Sequence changes in a minibinder against a RuvC-like resolvase

The surface this binder covers on the RuvC-like resolvase from Bclasvirinae is built around two beta strands and the loop between them, bordered by a short stretch of helix and a few other loop residues. It offers backbone groups for hydrogen bonding, a nonpolar patch and scattered charges. The 63-residue binder meets it with a strand, two helices and nearby loops. All structures and binding outcomes here come from evaluating computer models, and none is measured.

Target sequence: MPLVLGIDTSLTATGLCQVAFQGLDNSGAPVGLVMRTATVSAPPPAKNGDRSKRAMARRVNRLLEQIGEALDDHRPDLIAMEALAYAAKGEGVWVLPWIWGRVIELCEERDIPLIVVGTSQLKKYVVGKGAGPGTDKDSVMLAVAKRWPQAEVSNNNEADATAVASIGCRYLGYPIEQLPKDHLTIMAKIDS

Starting binder sequence: MKITASPPEKYRKDMIEFLKDFQKEFGDRFKFEEKKTYAVINIDDELVDLFYELFFDYMDRVA

Here is the predicted structure of the unmutated complex.
């Protein structure tokens, strides 16, 4: 059975969704689907703790070790990631792009195929449009929770990971849900 | 470890039969709870690969 891991990178709350699947039968009913969502993090320093750049690097390494262990325990046939959104300028602005790049490095080291889905594309896939009213994080999470209640998502990052994992399953040719045609136009634009 | 298994509707009886048989074999190491559209499974980490192999083989034969 194919295995997809969806990842929504975050220092404090990286969302993961693992999907083991067989796709849909001829009537559009799923044959077999096993899902697991998780949130992984590297704890922040104590109030008076070490906030140096090197301490941040050690914190990021602990996060990446957890992700690497997940890949080694159940090696996916595909990793699906949400693209970076543009971040505001400020302290620590370098961290999320670095984590994101480190995950790509983990995939390359393990020879695991990777796709990247744009933020607007993920929204269009889930809710039918990429911007405007009804595309905020809470609206997307609600739509994910309704569509895949078995994911039992506990936060927005797990919801985004679940959505991108579903896109990954469809990218492999074994969709886990039926969607209207206008949700599916993003499949032609996936960056691999 | 907590995982969920679907589908509950068209293949629900077949899936539940499998889950019951798996639970009978492994006792306290495998437990499940039925929800409206899926089952919630608590399984020892060491059994996960065996569960995937047997579950998907079973569901493939049923479908």
């Amino acid at each position: 059975m194919p295995l997809v891991l969806g990842i929504d990178t975050s220092l404090t709350a990286t969302g993961l969704c693992q999907v083991a699947f067989q796709g849909l039968d001829n009537s559009g009913a799923p044959v077999g689907l096993v899902m697991r969502t998780a949130t992984v993090s590297a704890p922040p320093p104590a109030k008076n703790g070490d906030r140096s750049k090197r301490a941040m690097a050690r914190r990021v390494n602990r996060l990446l070790e957890q992700i690497g262990e997940a890949l080694d325990d159940h090696r996916p046939d595909l990793i699906a990631m949400e693209a970076l959104a543009y971040a505001a300028k400020g302290e620590g602005v370098w961290v999320l792009p670095w984590i994101w790049g480190r995950v790509i490095e983990l995939c390359e080291e393990r020879d695991i195929p990777l796709i990247v889905v744009g933020t607007s594309q993920l929204k269009k896939y889930v809710v039918g449009k990429g911007a405007g009213p009804g595309t905020d994080k809470d609206s997307v999470m609600l739509a994910v929770a309704k569509r895949w209640p078995q994911a039992e998502v506990s936060n927005n990052n797990e919801a985004d990971a679940t959505a991108v994992a579903s896109i990954g399953c469809r990218y492999l040719g074994y969709p886990i849900e039926q969607l209207p045609k206008d949700h599916l136009t993003i499949m032609a634009k996936i960056d691999s | 470890m907590k995982i969920t298994a679907s589908p509950p509707e068209k293949y629900r009886k077949d899936m539940i039969e499998f889950l019951k048989d798996f639970q009978k074999e492994f006792g306290d190491r495998f437990k499940f709870e039925e929800k409206k559209t899926y089952a919630v499974i608590n399984i020892d980490d060491e059994l996960v690969d065996l569960f995937y192999e047997l579950f998907f083989d079973y569901m493939d034969r049923v479908a």

Each mutant is made from, and compared with, the parent sequence, meaning the best design up to that point. Residues belong to the binder unless identified as the target's.

1. S6D puts a negative charge on the binder's first strand, where serine rests against target L33 and pairs with its backbone. The substitution is predicted to be very harmful. Aspartate keeps the backbone pairing and hydrogen-bonds to target Q150, but Y11 and M59 both lose their packing against target V31. Accommodating the charge may shift the binder away from that nonpolar contact.

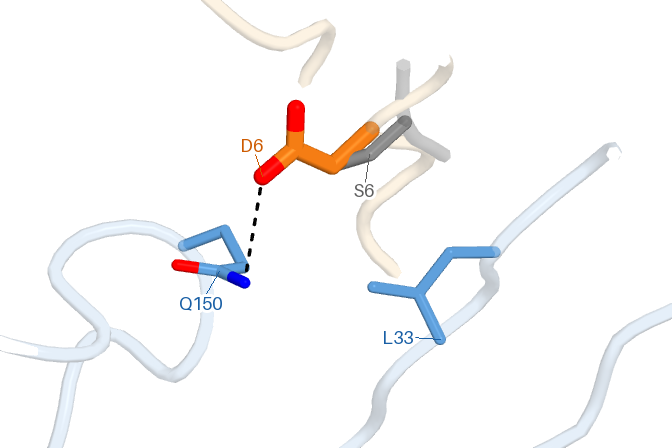
S6D beside target L33 and Q150, with the old side chain gray, the new one orange and target residues blue. Throughout, dashed lines are the polar contacts of just the one model drawn; a bond that most other predictions lack is treated as absent in the text.

2. T4Y replaces a threonine that pairs with the backbone of target M35, packs against target Q150 and makes further hydrogen bonds to the backbones of both. This mutant is also predicted to be very harmful. It has no reliably modelled binding position, probably because tyrosine is too long to reproduce threonine's close-range bonds.

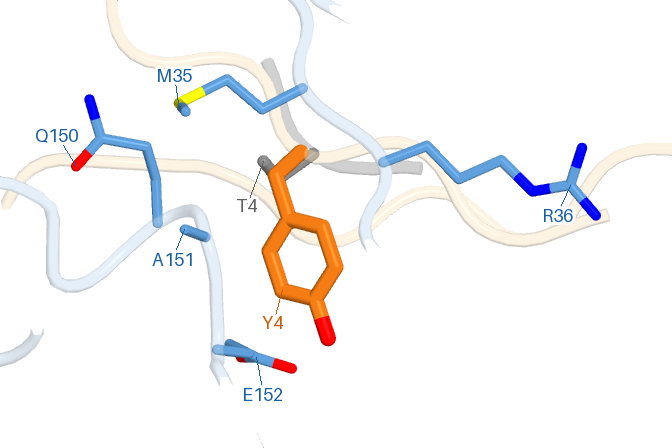
T4Y laid onto the earlier design's pose, near target M35, R36, Q150 and E152.

3. F56I alters the second helix, where phenylalanine lies against target M1, A20, F21, Q22, G32 and V34. The prediction is that it is strongly harmful. Isoleucine reaches only target M1 and Q22, suggesting that a nonpolar side chain also needs the ring's breadth to cover this patch.

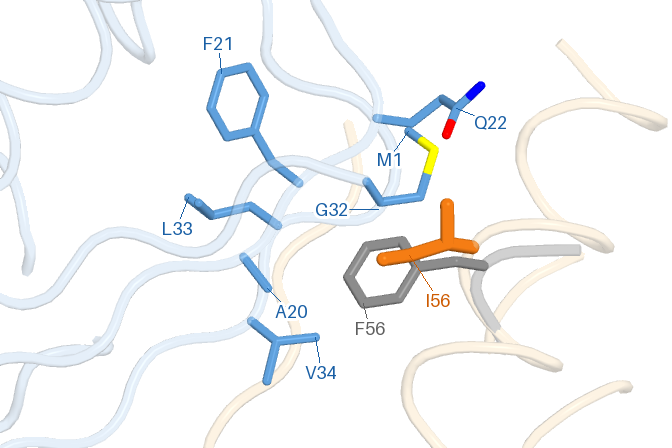
F56I among target M1, A20, F21, Q22, G32 and V34.

4. F56D exchanges the same ring, with its broad contact around target A20 and V34, for a short acid. It is predicted to be severely harmful, and no dependable complex emerges. Aspartate would likely give up the packing while placing a charge on a largely nonpolar surface.

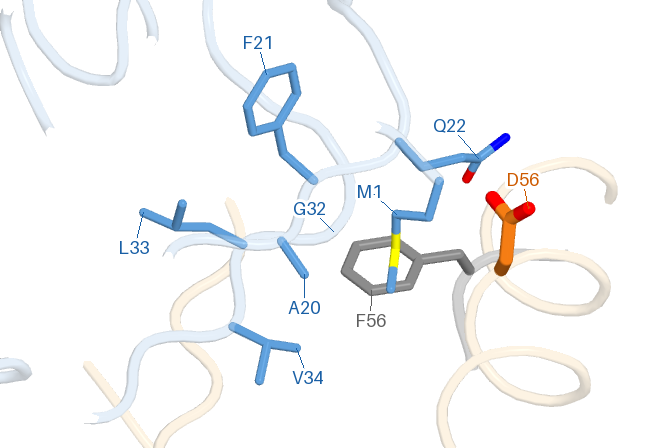
F56D shown with target M1, A20, F21, Q22, G32 and V34.

5. E25R and D60E come together. E25, in the first helix, has no lasting contact with the target, while D60, in the second, grazes target Q22. The pair is predicted to be helpful, and both substitutions enter the parent sequence. R25 likewise finds no steady partner, and E60 only brushes target Q22 and V31. These contacts do not explain the gain, and neither substitution can be credited alone.

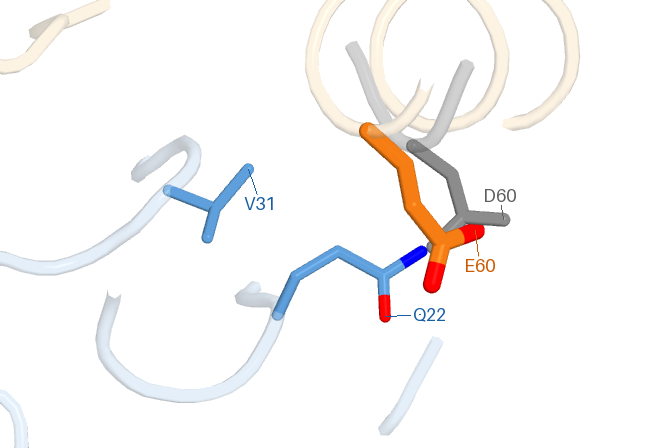
D60E near target Q22 and V31.

6. M1H and E60H replace a methionine lying against target R36 and the glutamate that skims target Q22 and V31. Together they are predicted to be very harmful. H1 still packs against target R36, H60 settles on target Q22, and S6 gains a hydrogen bond to target Q150. The contacts offer no clear cause, a reminder that added contacts need not improve a design.

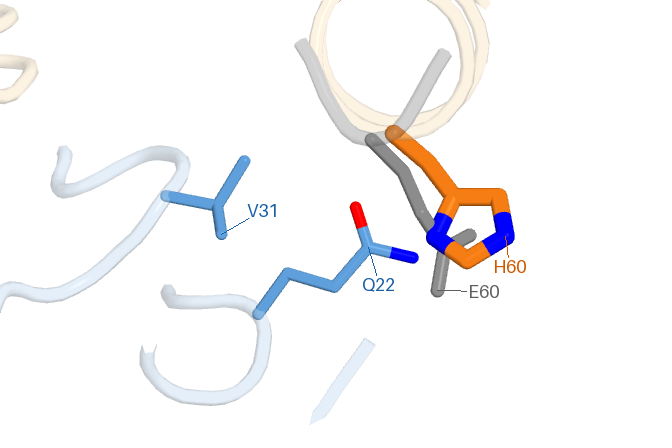
E60H beside target Q22 and V31.

7. D49Y enlarges a second-helix residue that lightly touches target H74 in the parent sequence. The change is predicted to be harmful, although tyrosine packs against that histidine and hydrogen-bonds to the backbone of target R75. A small acid may suit this potentially positive neighbourhood better than a bulky ring.

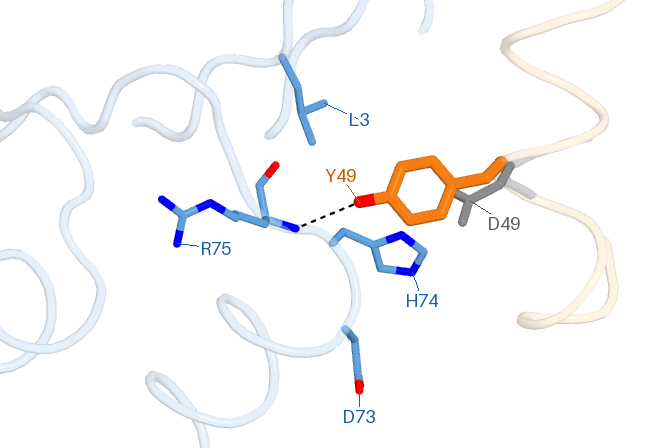
D49Y with target L3, D73, H74 and R75.

8. Y38L is combined with V48S. The loop tyrosine lies against target P149, Q150 and E152 and hydrogen-bonds to the last, while the valine touches target H74. The mutant is predicted to be highly harmful and cannot be placed on the target with confidence. Leucine lacks tyrosine's ring and hydroxyl, and serine offers less nonpolar surface than valine, so either loss could be responsible.

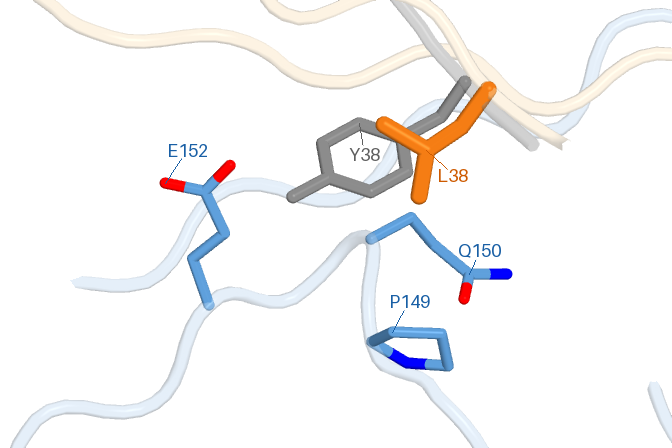
Y38L next to target P149, Q150 and E152.

9. P8G removes a proline ring that sits against target P30 and V31 in the loop after the first strand. This is predicted to be helpful, and G8 joins the parent sequence. Glycine makes only faint contact with target P30, but Y11 gains a hydrogen bond to target D25. A more flexible loop may let the following helix seat itself better.

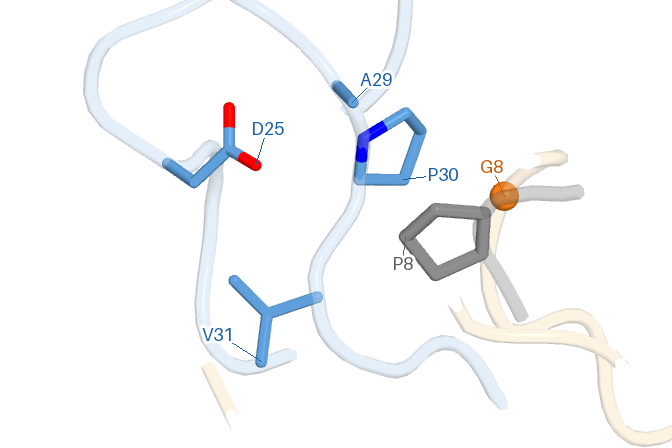
P8G alongside target D25, A29, P30 and V31.

10. A5L adds bulk to the first strand, where alanine just reaches target L33 and V34. A strongly harmful effect is predicted, with no trustworthy bound arrangement. Light contact does not guarantee spare room, and leucine probably crowds the paired strands.

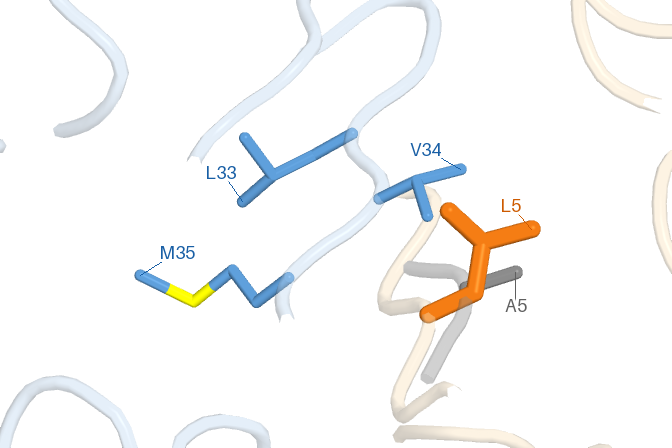
A5L overlaid on the earlier design's pose, with target L33, V34 and M35.

11. A5M and F56N change both the alanine near target L33 and V34 and the ring covering the patch around target A20. The combination is predicted to be very harmful, and its binding position is uncertain. Crowding at position 5 and lost packing at position 56 would each fit the earlier single substitutions, but their shares cannot be separated here.

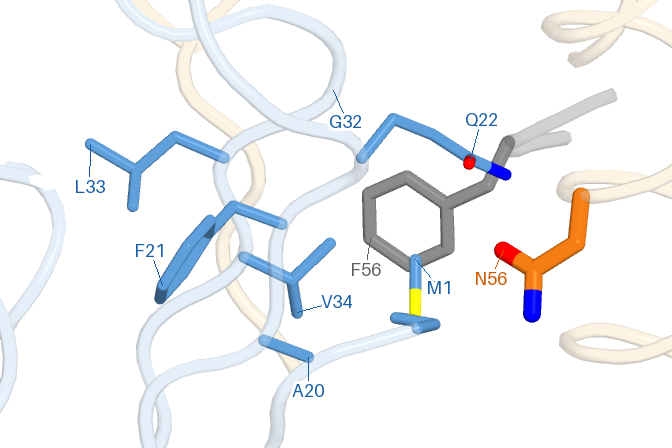
F56N among target M1, A20, F21, Q22, G32 and V34.

12. G8P and K10Y restore the loop proline, where glycine grazes target P30, and replace a lysine that forms a salt bridge with target D25 and a hydrogen bond with target S27. The mutant is predicted to be very harmful. P8 packs against target V31 and E60 bonds to target Q22, but Y10 has no stable contact and Y11 loses its hold on target D25 and V31. Undoing P8G presumably accounts for part of the drop, and losing the charge pair likely adds to it.

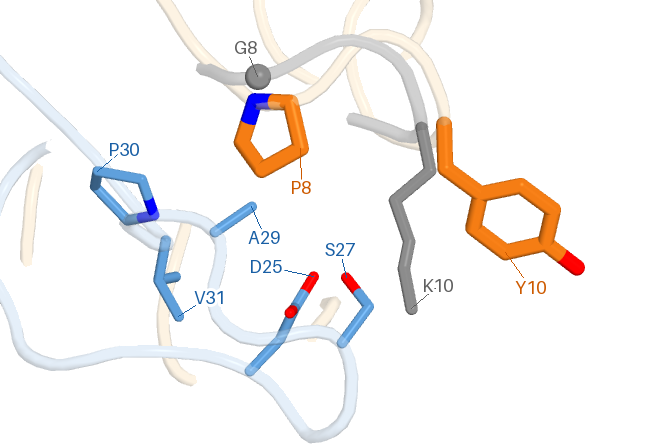
G8P and K10Y with target D25, S27, A29, P30 and V31.

13. P7V and F55L replace a loop proline that brushes target P30 and V31 and a phenylalanine resting on target V34. The pair is predicted to be harmless but about neutral, so the parent sequence stays. V7 packs against target V31 and Y52 picks up target A20, while L55 scarcely reaches target V34. Gains and losses may cancel, or both substitutions may matter little.

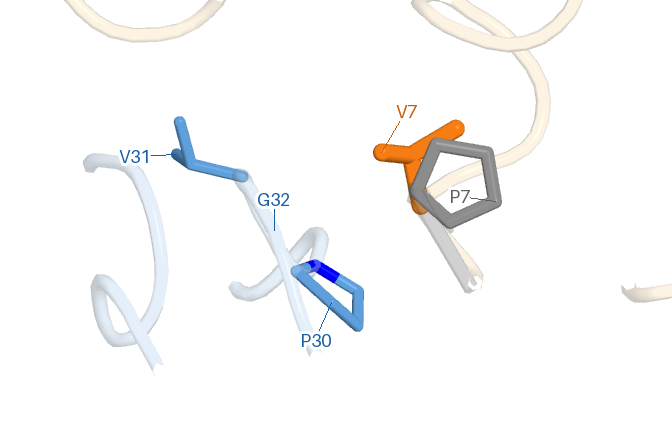
P7V near target P30, V31 and G32.

14. Y52H shortens a second-helix side chain that lies on target M1 and V34 and hydrogen-bonds to target Q18. It is predicted to be harmful. Histidine retains both packing partners but loses the hydrogen bond, which suggests that the reach of tyrosine's hydroxyl matters.

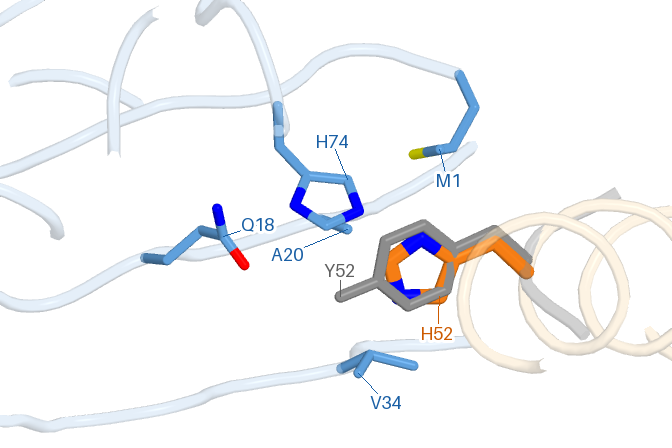
Y52H with target M1, Q18, A20, V34 and H74.

15. P7S puts a small polar residue in place of the proline that skims target P30 and V31. Predicted to be helpful, it is carried into the parent sequence. Serine touches the same residues just as lightly, while F55 and M59 gain packing against target G32. The benefit may therefore be indirect, with a freer loop letting the second helix settle closer.

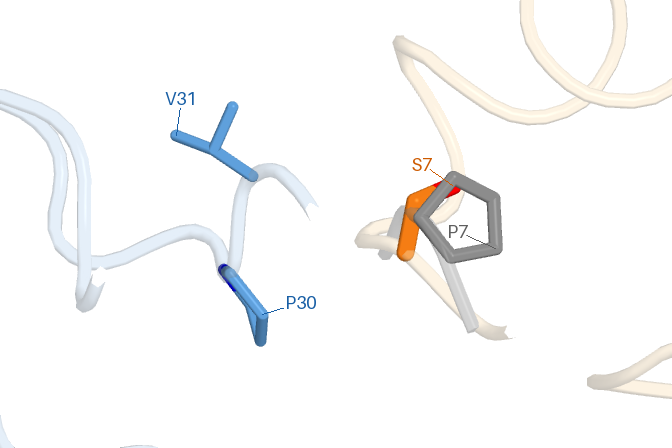
P7S beside target P30 and V31.

16. A63V enlarges the binder's C-terminal residue, which rests on target V31. The substitution is predicted to be harmless, with essentially no change, and is not kept. Valine has the same partner, while V48 gains packing with target H74 and Y52 with target A20. These additions apparently bring little net benefit.

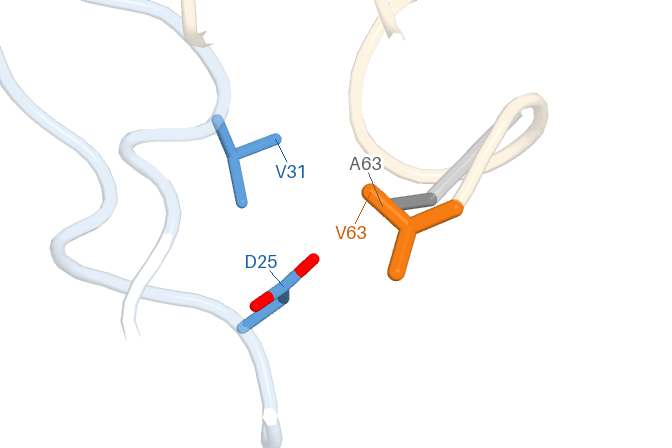
A63V near target D25 and V31.

The best design overall is mutant 15, which carries P7S, P8G, E25R and D60E. It has a confidently modelled interface and is predicted to bind far better than the starting binder.

Final binder sequence: MKITASSGEKYRKDMIEFLKDFQKRFGDRFKFEEKKTYAVINIDDELVDLFYELFFDYMERVA

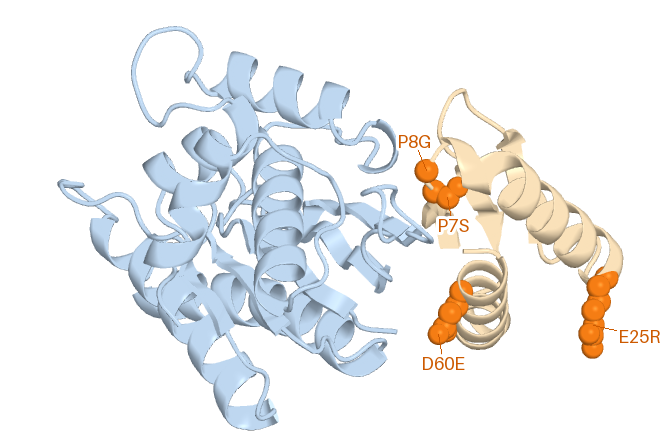
The whole final complex, with the target pale blue, the binder pale orange and side chains that differ from the start as orange spheres.

Against this target, the predictions favor a binder strand that pairs with the backbone of target L33 and M35 and keeps its central side chains compact: threonine at position 4, alanine at 5 and serine at 6. They also favor aromatic residues on the second helix, with F56 spread over the patch around target A20 and V34, and Y52 extending its hydroxyl to target Q18. In the loop after the strand, small flexible residues at positions 7 and 8 fare better than proline, and in the final model G8 forms a backbone hydrogen bond with target P30.

Around this core, the models support keeping a positive K10 and a hydrogen-bonding Y11 next to target D25, and the Y38 ring against target P149, Q150 and E152. That advice is less certain, because K10 and Y38 change only in double mutants and Y11 is never varied. R25 and E60 are favored as a pair, for reasons the contacts leave open. The predictions argue against bulk at positions 4 and 5, aspartate at 6, tyrosine at 49, histidine at 52, and a smaller or charged side chain at 56.